Client: The target is a DUF6074 family protein from Rhizobium, possibly just one domain of it: MSTGKHTTIPHLSWPAPECRIIAFPMVKRVRKIRETAVKWLEKPTERSADHYERQVTEAMETGLKKLGLPDSEVGEQIAAFWSAVDREARRLMDAQQWQG

The starting binder is a nanobody, numbered sequentially along its chain: QVQLVETGGGSVQAGDSLTLSCAASERIPFNTLMGWYRQVPGKEREPVAALMHAIGYTNYADSVEGRFTISRDNAKNTMYLRMSSLKPEDTAVYYCAATPFLSTGNRFDYWGQGTQVTVSS

The predicted pose of the binder on its target:
Amino acid sequence: MSTGKHTTIPHLSWPAPECRIIAFPMVKRVRKIRETAVKWLEKPTERSADHYERQVTEAMETGLKKLGLPDSEVGEQIAAFWSAVDREARRLMDAQQWQG
Amino acid sequence: QVQLVETGGGSVQAGDSLTLSCAASERIPFNTLMGWYRQVPGKEREPVAALMHAIGYTNYADSVEGRFTISRDNAKNTMYLRMSSLKPEDTAVYYCAATPFLSTGNRFDYWGQGTQVTVSS
Repeated sequence: MSTGKHTTIPHLSWPAPECRIIAFPMVKRVRKIRETAVKWLEKPTERSADHYERQVTEAMETGLKKLGLPDSEVGEQIAAFWSAVDREARRLMDAQQWQG
Repeated sequence: QVQLVETGGGSVQAGDSLTLSCAASERIPFNTLMGWYRQVPGKEREPVAALMHAIGYTNYADSVEGRFTISRDNAKNTMYLRMSSLKPEDTAVYYCAATPFLSTGNRFDYWGQGTQVTVSS
């Protein structure tokens, strides 16, 4: 329950962005990256793939801003996530091509 | 059901270039992995090149990298394999193949009937 002005403001003094990133379990981050890559690759049209990308990006932006990250750091985290998704998508294509 | 037809095969001399075409009977989805495979009689079919337009993915067998180029013309529903600096070892039946990306699938769903490429020394 929020209290008056004599208490610590909840959105004050967020840990450094690096600390917040480290707080995410590696297993959950890897799984989300993989799940996103698979869902994106399964979209049958450019329009649906673009829509999915926007949907994921907006959800991440909203969640990161609620954690109090500045806009520049939000952008960096989103870019890093999509770079990781791209790398995973290419890994999945390599596996499909050469393991058949 | 997509049907794939290869054309452009033939007999050439070592060092020549040749371009294979793979035409699809209907529009190929954005998320389709396409590829070229080749087979020498008595040997297993081997991958040559693969392409997925959606992510700009291309990959080549080591034996053809730098000599072969895979590309796709989405408007014509056609994939190409441009082969340059051909060697007698490139002699084979060349097949095009396509599959939608499947999170659980590991094989190509559609195959052409093949086109012969013969390279004389």

Consultant: Every structure and binding effect here is a computed prediction, and nothing has been measured.

Client: The first step is T99R in the binder's CDR3. The starting design has no reliable pose, so T99 has no known partner. Would this be predicted to mature affinity?

Consultant: No, predicted affinity stays about flat. The binder still finds no definite placement, and the starting design remains the parent sequence.

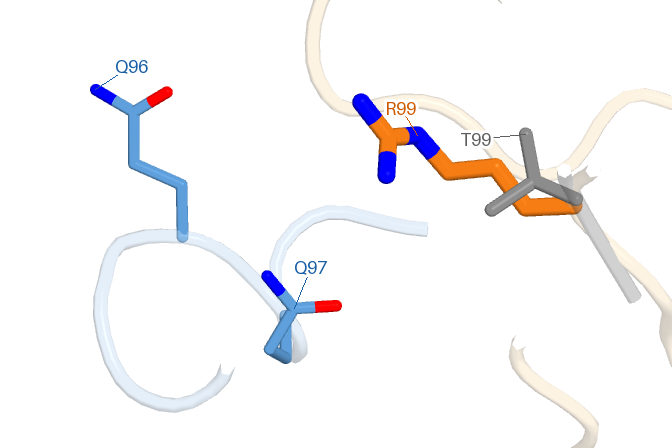
T99R near target Q96 and Q97, with the old side chain gray, the new one orange and target residues blue. Only one of the repeated predictions is pictured each time, with dashes for its possible hydrogen bonds; the discussion ignores those that don't recur across predictions.

Client: What's the predicted binding outcome of N59G/F101L/N106L, changing CDR2 and CDR3 residues that have no established contacts?

Consultant: A reduction. The pose stays uncertain, so no contacts explain the loss, and the mutations are dropped.

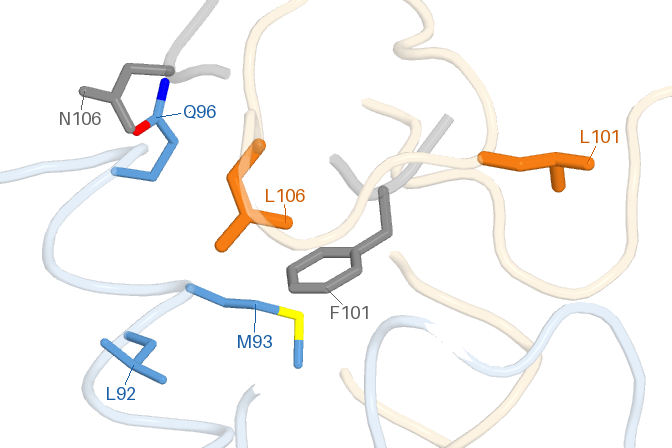
F101L and N106L with target L92, M93 and Q96, the old binder laid onto the new pose.

Client: True or false: I55T, at a CDR2 residue also without a known partner, makes the nanobody a weaker binder in the model.

Consultant: False; its predicted binding barely shifts. The smaller, more polar threonine leaves the pose unresolved, and I55 stays.

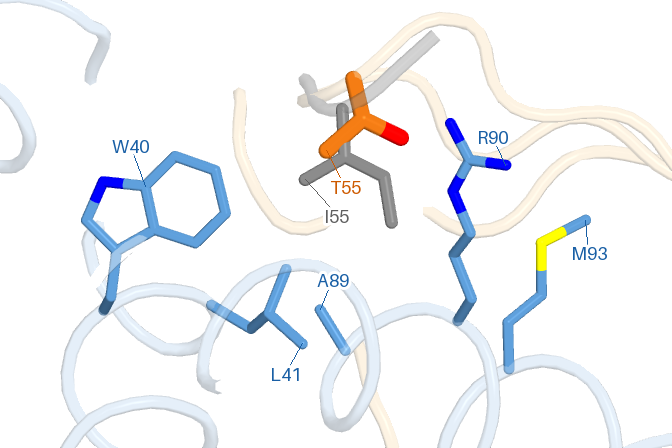
I55T with target W40, L41, A89, R90 and M93.

Client: Would A50N/Y57A, at CDR2 residues with no dependable contacts, be expected to mature affinity?

Consultant: No, it erodes predicted affinity. Removing an aromatic ring may cost useful binding surface, but without a trustworthy pose I can't separate that from the added asparagine.

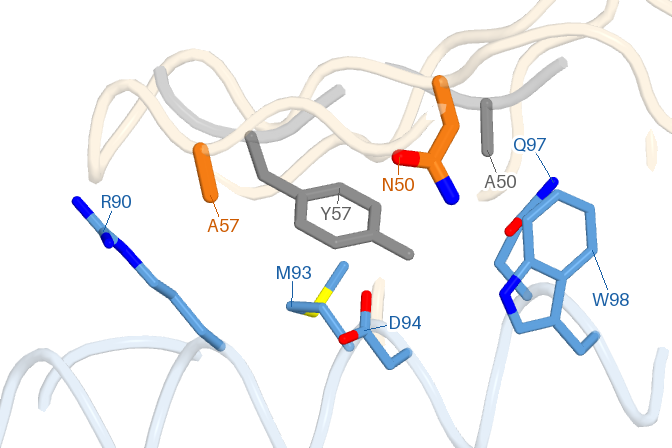
A50N and Y57A with target R90, M93, D94, Q97 and W98.

Client: What's the computed outcome of N31S/A50S, which puts serine in CDR1 and CDR2 where no contacts are yet defined?

Consultant: A reduction in predicted binding. The placement is still doubtful, so the cause is unclear.

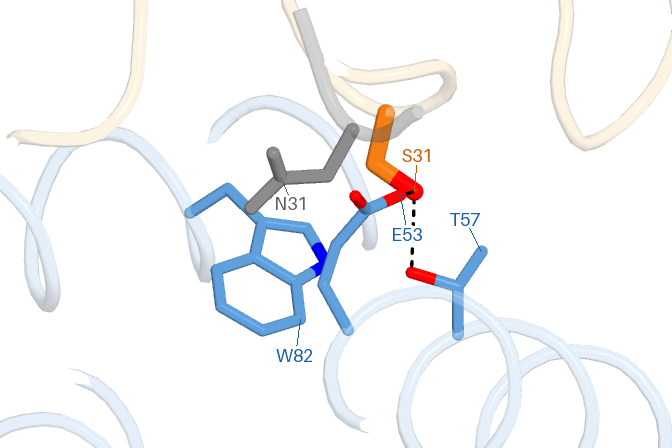
N31S with target E53, T57 and W82, the old binder laid onto the new pose.

Client: True or false: L33N/N59F/S103L, spanning all three CDRs at residues with no assigned partners, weakens predicted binding.

Consultant: True, it is predicted to be weaker. Shuffling polar and hydrophobic side chains this way yields no convincing pose, and the starting design is still the parent sequence.

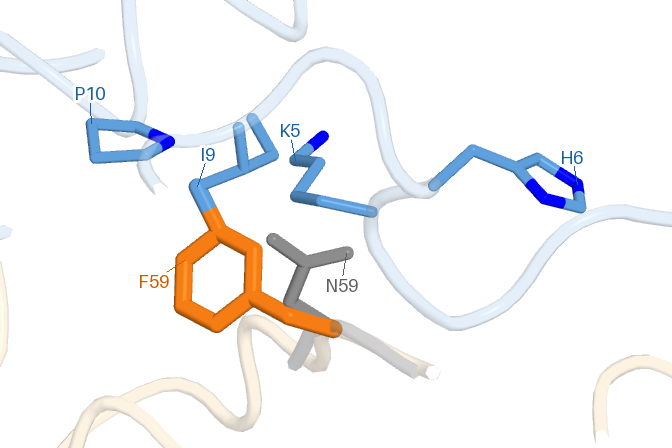
N59F with target K5, H6, I9 and P10, the old binder laid onto the new pose.

Client: Would L102S/N106L, at CDR3 residues without known contacts, count as affinity-maturing in the model?

Consultant: Yes, it matures predicted affinity, and this becomes the parent sequence. A credible pose now emerges, although S102 only grazes target Q96 and L106 makes no consistent contact. The benefit may be indirect, perhaps through the shape of CDR3, and neither mutation can be credited alone.

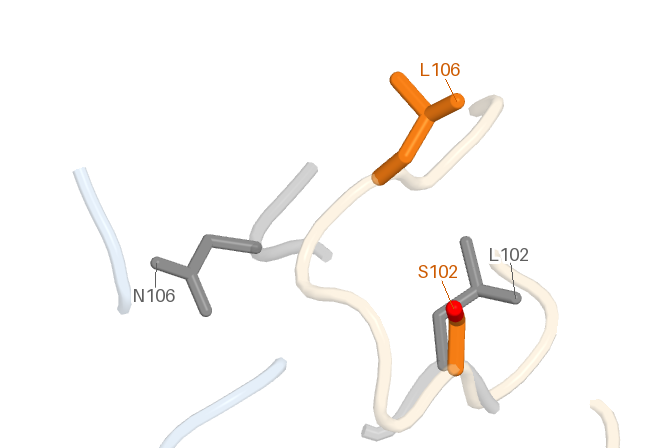
L102S and N106L, with no target residue close enough to be drawn.

Client: Next is T99R/F101Y. Binder T99 just brushes target Q96, while F101 rests against target V38, L41, E42, L92 and M93. What's the predicted binding outcome?

Consultant: A reduction. R99 hydrogen-bonds to the backbone of target Q96. Y101 keeps L41, E42 and M93 and reaches Q96, but loses V38 and L92. Elsewhere, binder Y57 gains target R90 and binder F30 loses target P44. A hydroxyl may suit that largely hydrophobic patch poorly, though the arginine could also be responsible.

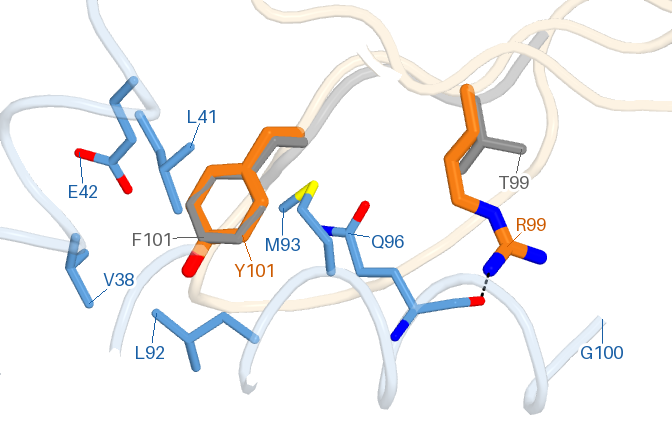
T99R and F101Y with target V38, L41, E42, L92, M93 and Q96.

Client: True or false: T99R alone, replacing that light touch on target Q96 in the current parent sequence, weakens predicted binding.

Consultant: True, the modelled binding becomes weaker. R99 lies along target Q96, Q97 and W98 and hydrogen-bonds to the Q97 backbone. Binder Y37 and A50 pick up target W98, and I55 picks up L41, but binder L33 and A50 lose Q97, and F101 loses V38. The long arginine seems to rearrange the interface, so its extra contacts bring no net benefit.

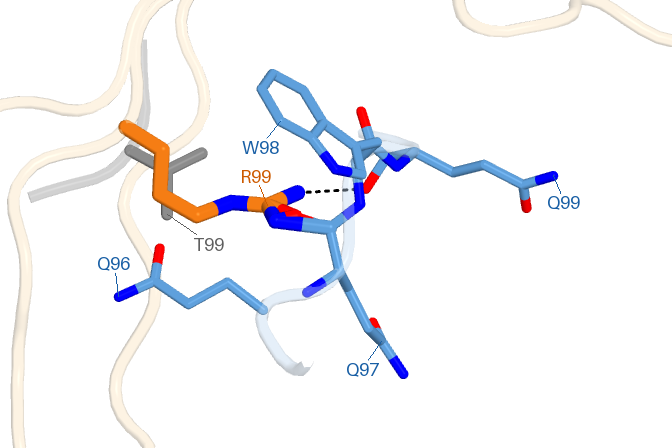
T99R with target Q96, Q97, W98 and Q99.

Client: Now P29A/T99R/F101L. In CDR1, P29 skims target P44; T99 brushes Q96, and F101 covers the patch around L41 and M93. Would this be expected to mature affinity?

Consultant: No, it erodes predicted affinity severely, and the pose becomes unreliable. Arginine is already unfavorable in this parent sequence, and trimming the other side chains may compound that.

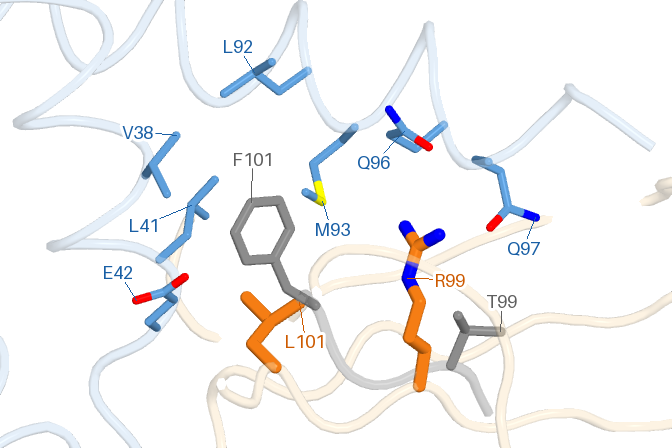
T99R and F101L with target V38, L41, E42, L92, M93, Q96 and Q97.

Client: What's the predicted outcome of just P29A/T99R, changing the residues that graze target P44 and Q96 while keeping F101?

Consultant: A reduction, though milder than with F101L included, so leucine apparently costs something in that combination. The pose is again uncertain. Since T99R alone retains one, the rigid proline may help hold CDR1 in shape. The parent sequence still carries only L102S/N106L.

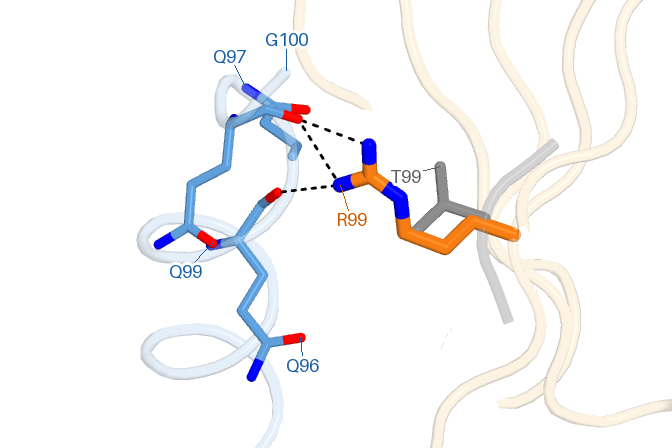
T99R with target Q96, Q97, Q99 and G100.

Client: Consider A54S/F101L/T104G. A54 in CDR2 sits against target W40, F101 spans V38, L41, E42, L92 and M93, and T104 has no lasting contact. True or false: this weakens predicted binding.

Consultant: False, it is predicted to bind more strongly and becomes the parent sequence. S54 lightly touches target M1 and W40, L101 keeps L41 and M93, and G104 grazes E42.

Binder N31 also shifts, leaving its backbone hydrogen bond with target E42 for one with W40, and nestling against W40 and L41 instead of K43. Binder F30 loses its packing against P44. Smaller CDR3 side chains may let the binder settle differently, but no mutation is isolated, and F101L's earlier showing suggests it depends on context.

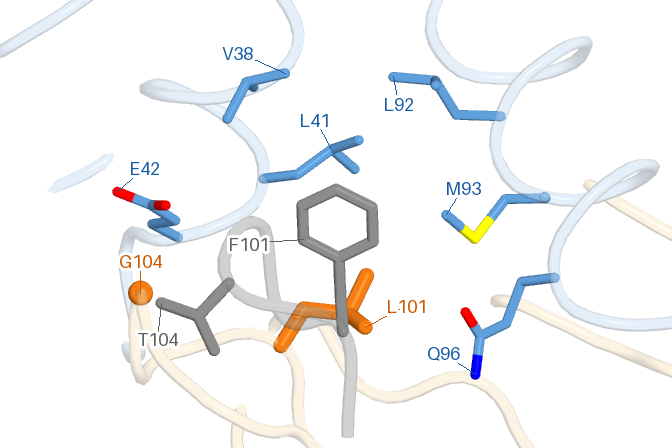
F101L and T104G with target V38, L41, E42, L92, M93 and Q96.

Client: Would P29I/G104N be predicted to mature affinity? At present P29 has only a glancing contact with target P44, and G104 with target E42.

Consultant: No, predicted affinity falls sharply. I29 makes fuller contact with target P44, but N104 has no steady partner and binder S102 loses P44. Proline restricts a backbone and glycine permits unusual turns, so replacing them may disturb either loop more than the added packing helps.

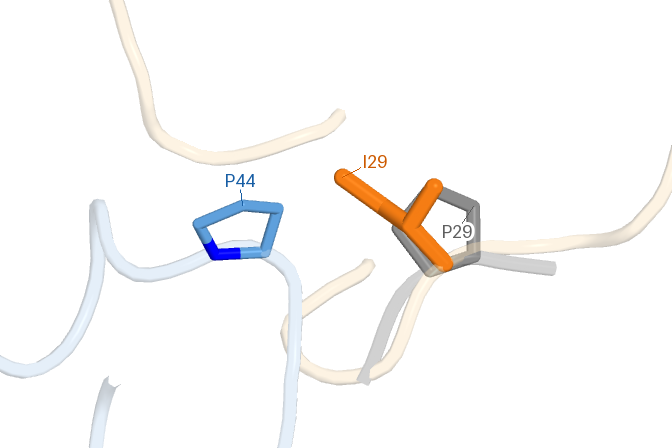
P29I with target P44.

Client: What's the modelled binding outcome of M52F/S54A/G104T? M52 in CDR2 lies against target L41 and M93, S54 brushes M1 and W40, and G104 brushes E42.

Consultant: A large reduction, with no dependable pose left. A rigid ring may crowd the space that methionine occupies. However, this step also undoes A54S and T104G, so phenylalanine can't take all the blame.

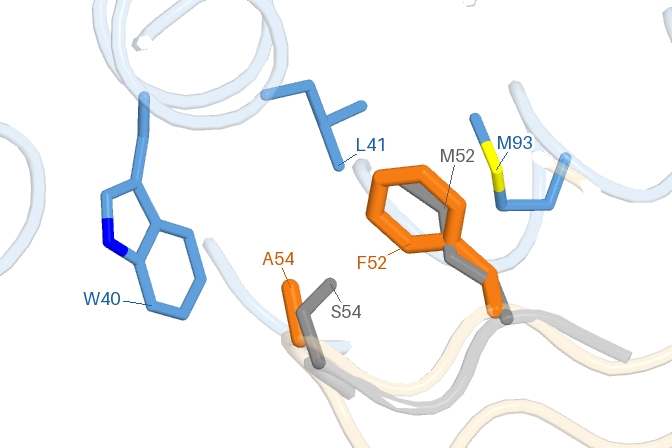
M52F and S54A with target W40, L41 and M93.

Client: Then N31K/L33R/Y57I. N31 hydrogen-bonds to the backbone of target W40, L41 and K43 and lies against W40 and L41. L33 contacts target M93 and Q96. Y57 lies along target R90, M93 and D94 and hydrogen-bonds to D94. True or false: predicted binding weakens.

Consultant: True, it is predicted to be far weaker, and the pose is no longer credible. Lysine probably can't reproduce the short amide's backbone bonds, arginine puts charge beside hydrophobic M93, and isoleucine has no hydroxyl for D94. Any of these could contribute.

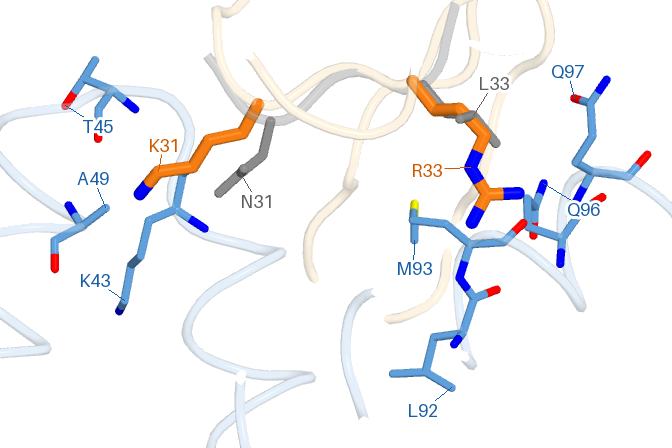
N31K and L33R with target K43, T45, A49, L92, M93, Q96 and Q97, the variant laid onto the earlier design's pose.

Client: Would M52L alone, replacing the methionine that touches target L41 and M93, be considered affinity-maturing in the model?

Consultant: Yes, it matures predicted affinity and is kept. L52 holds target M93 and gives up L41, while binder S54 now sits more firmly against W40. Leucine stays hydrophobic but is shorter and less flexible, which may let CDR2 fit more closely.

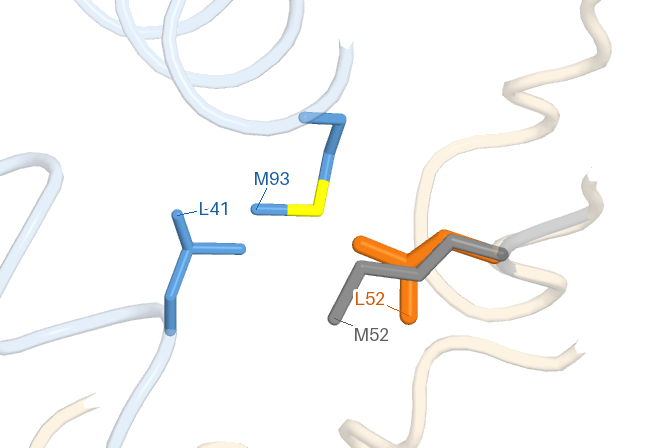
M52L with target L41 and M93.

Client: Which design comes out best overall?

Consultant: That one, carrying M52L/A54S/F101L/L102S/T104G/N106L. It is predicted to bind far better than the start, with a moderately confident interface: QVQLVETGGGSVQAGDSLTLSCAASERIPFNTLMGWYRQVPGKEREPVAALLHSIGYTNYADSVEGRFTISRDNAKNTMYLRMSSLKPEDTAVYYCAATPLSSGGLRFDYWGQGTQVTVSS

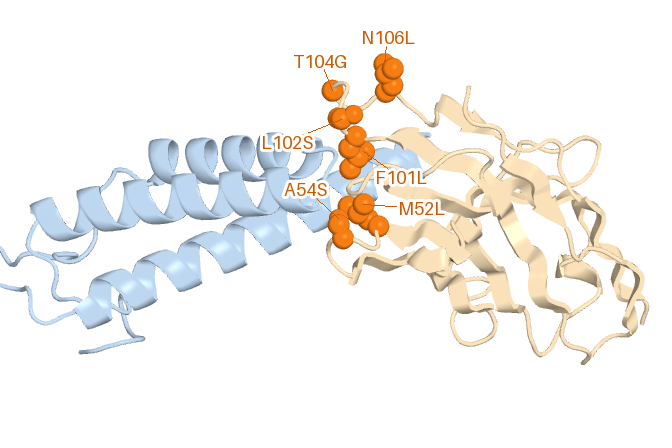
The whole final complex, with the target pale blue, the binder pale orange and side chains that differ from the start as orange spheres.

Client: So what does this target want from a binder?

Consultant: The predictions favor covering the helical surface around target W40, L41 and M93 with modest hydrophobic side chains. Binder L33, L52 and L101 gather on M93, with L101 also reaching L41. Small S54 meets W40, as does I55, which also touches A89 and hydrogen-bonds through its backbone to R90.

In CDR1, they favor a short amide at binder position 31, bonding to the backbone of target W40, L41 and K43. Beside it, aromatic F30 lies against W40, T45, E46 and A49 and forms a backbone hydrogen bond with P44. Target D94 takes hydrogen bonds from binder Y57 and N59, with the tyrosine ring along R90 and M93. Binder N59 and framework P47 contact target W98.

The predictions also favor keeping binder P29, G104 and the S102/L106 pair, perhaps for loop shape. They disfavor arginine at 99 and, less certainly because these come with other mutations, phenylalanine at 52, tyrosine at 101, long positive side chains at 31 and 33, and losing Y57. Extra contacts alone are a poor guide here, as snug fit seems to matter more.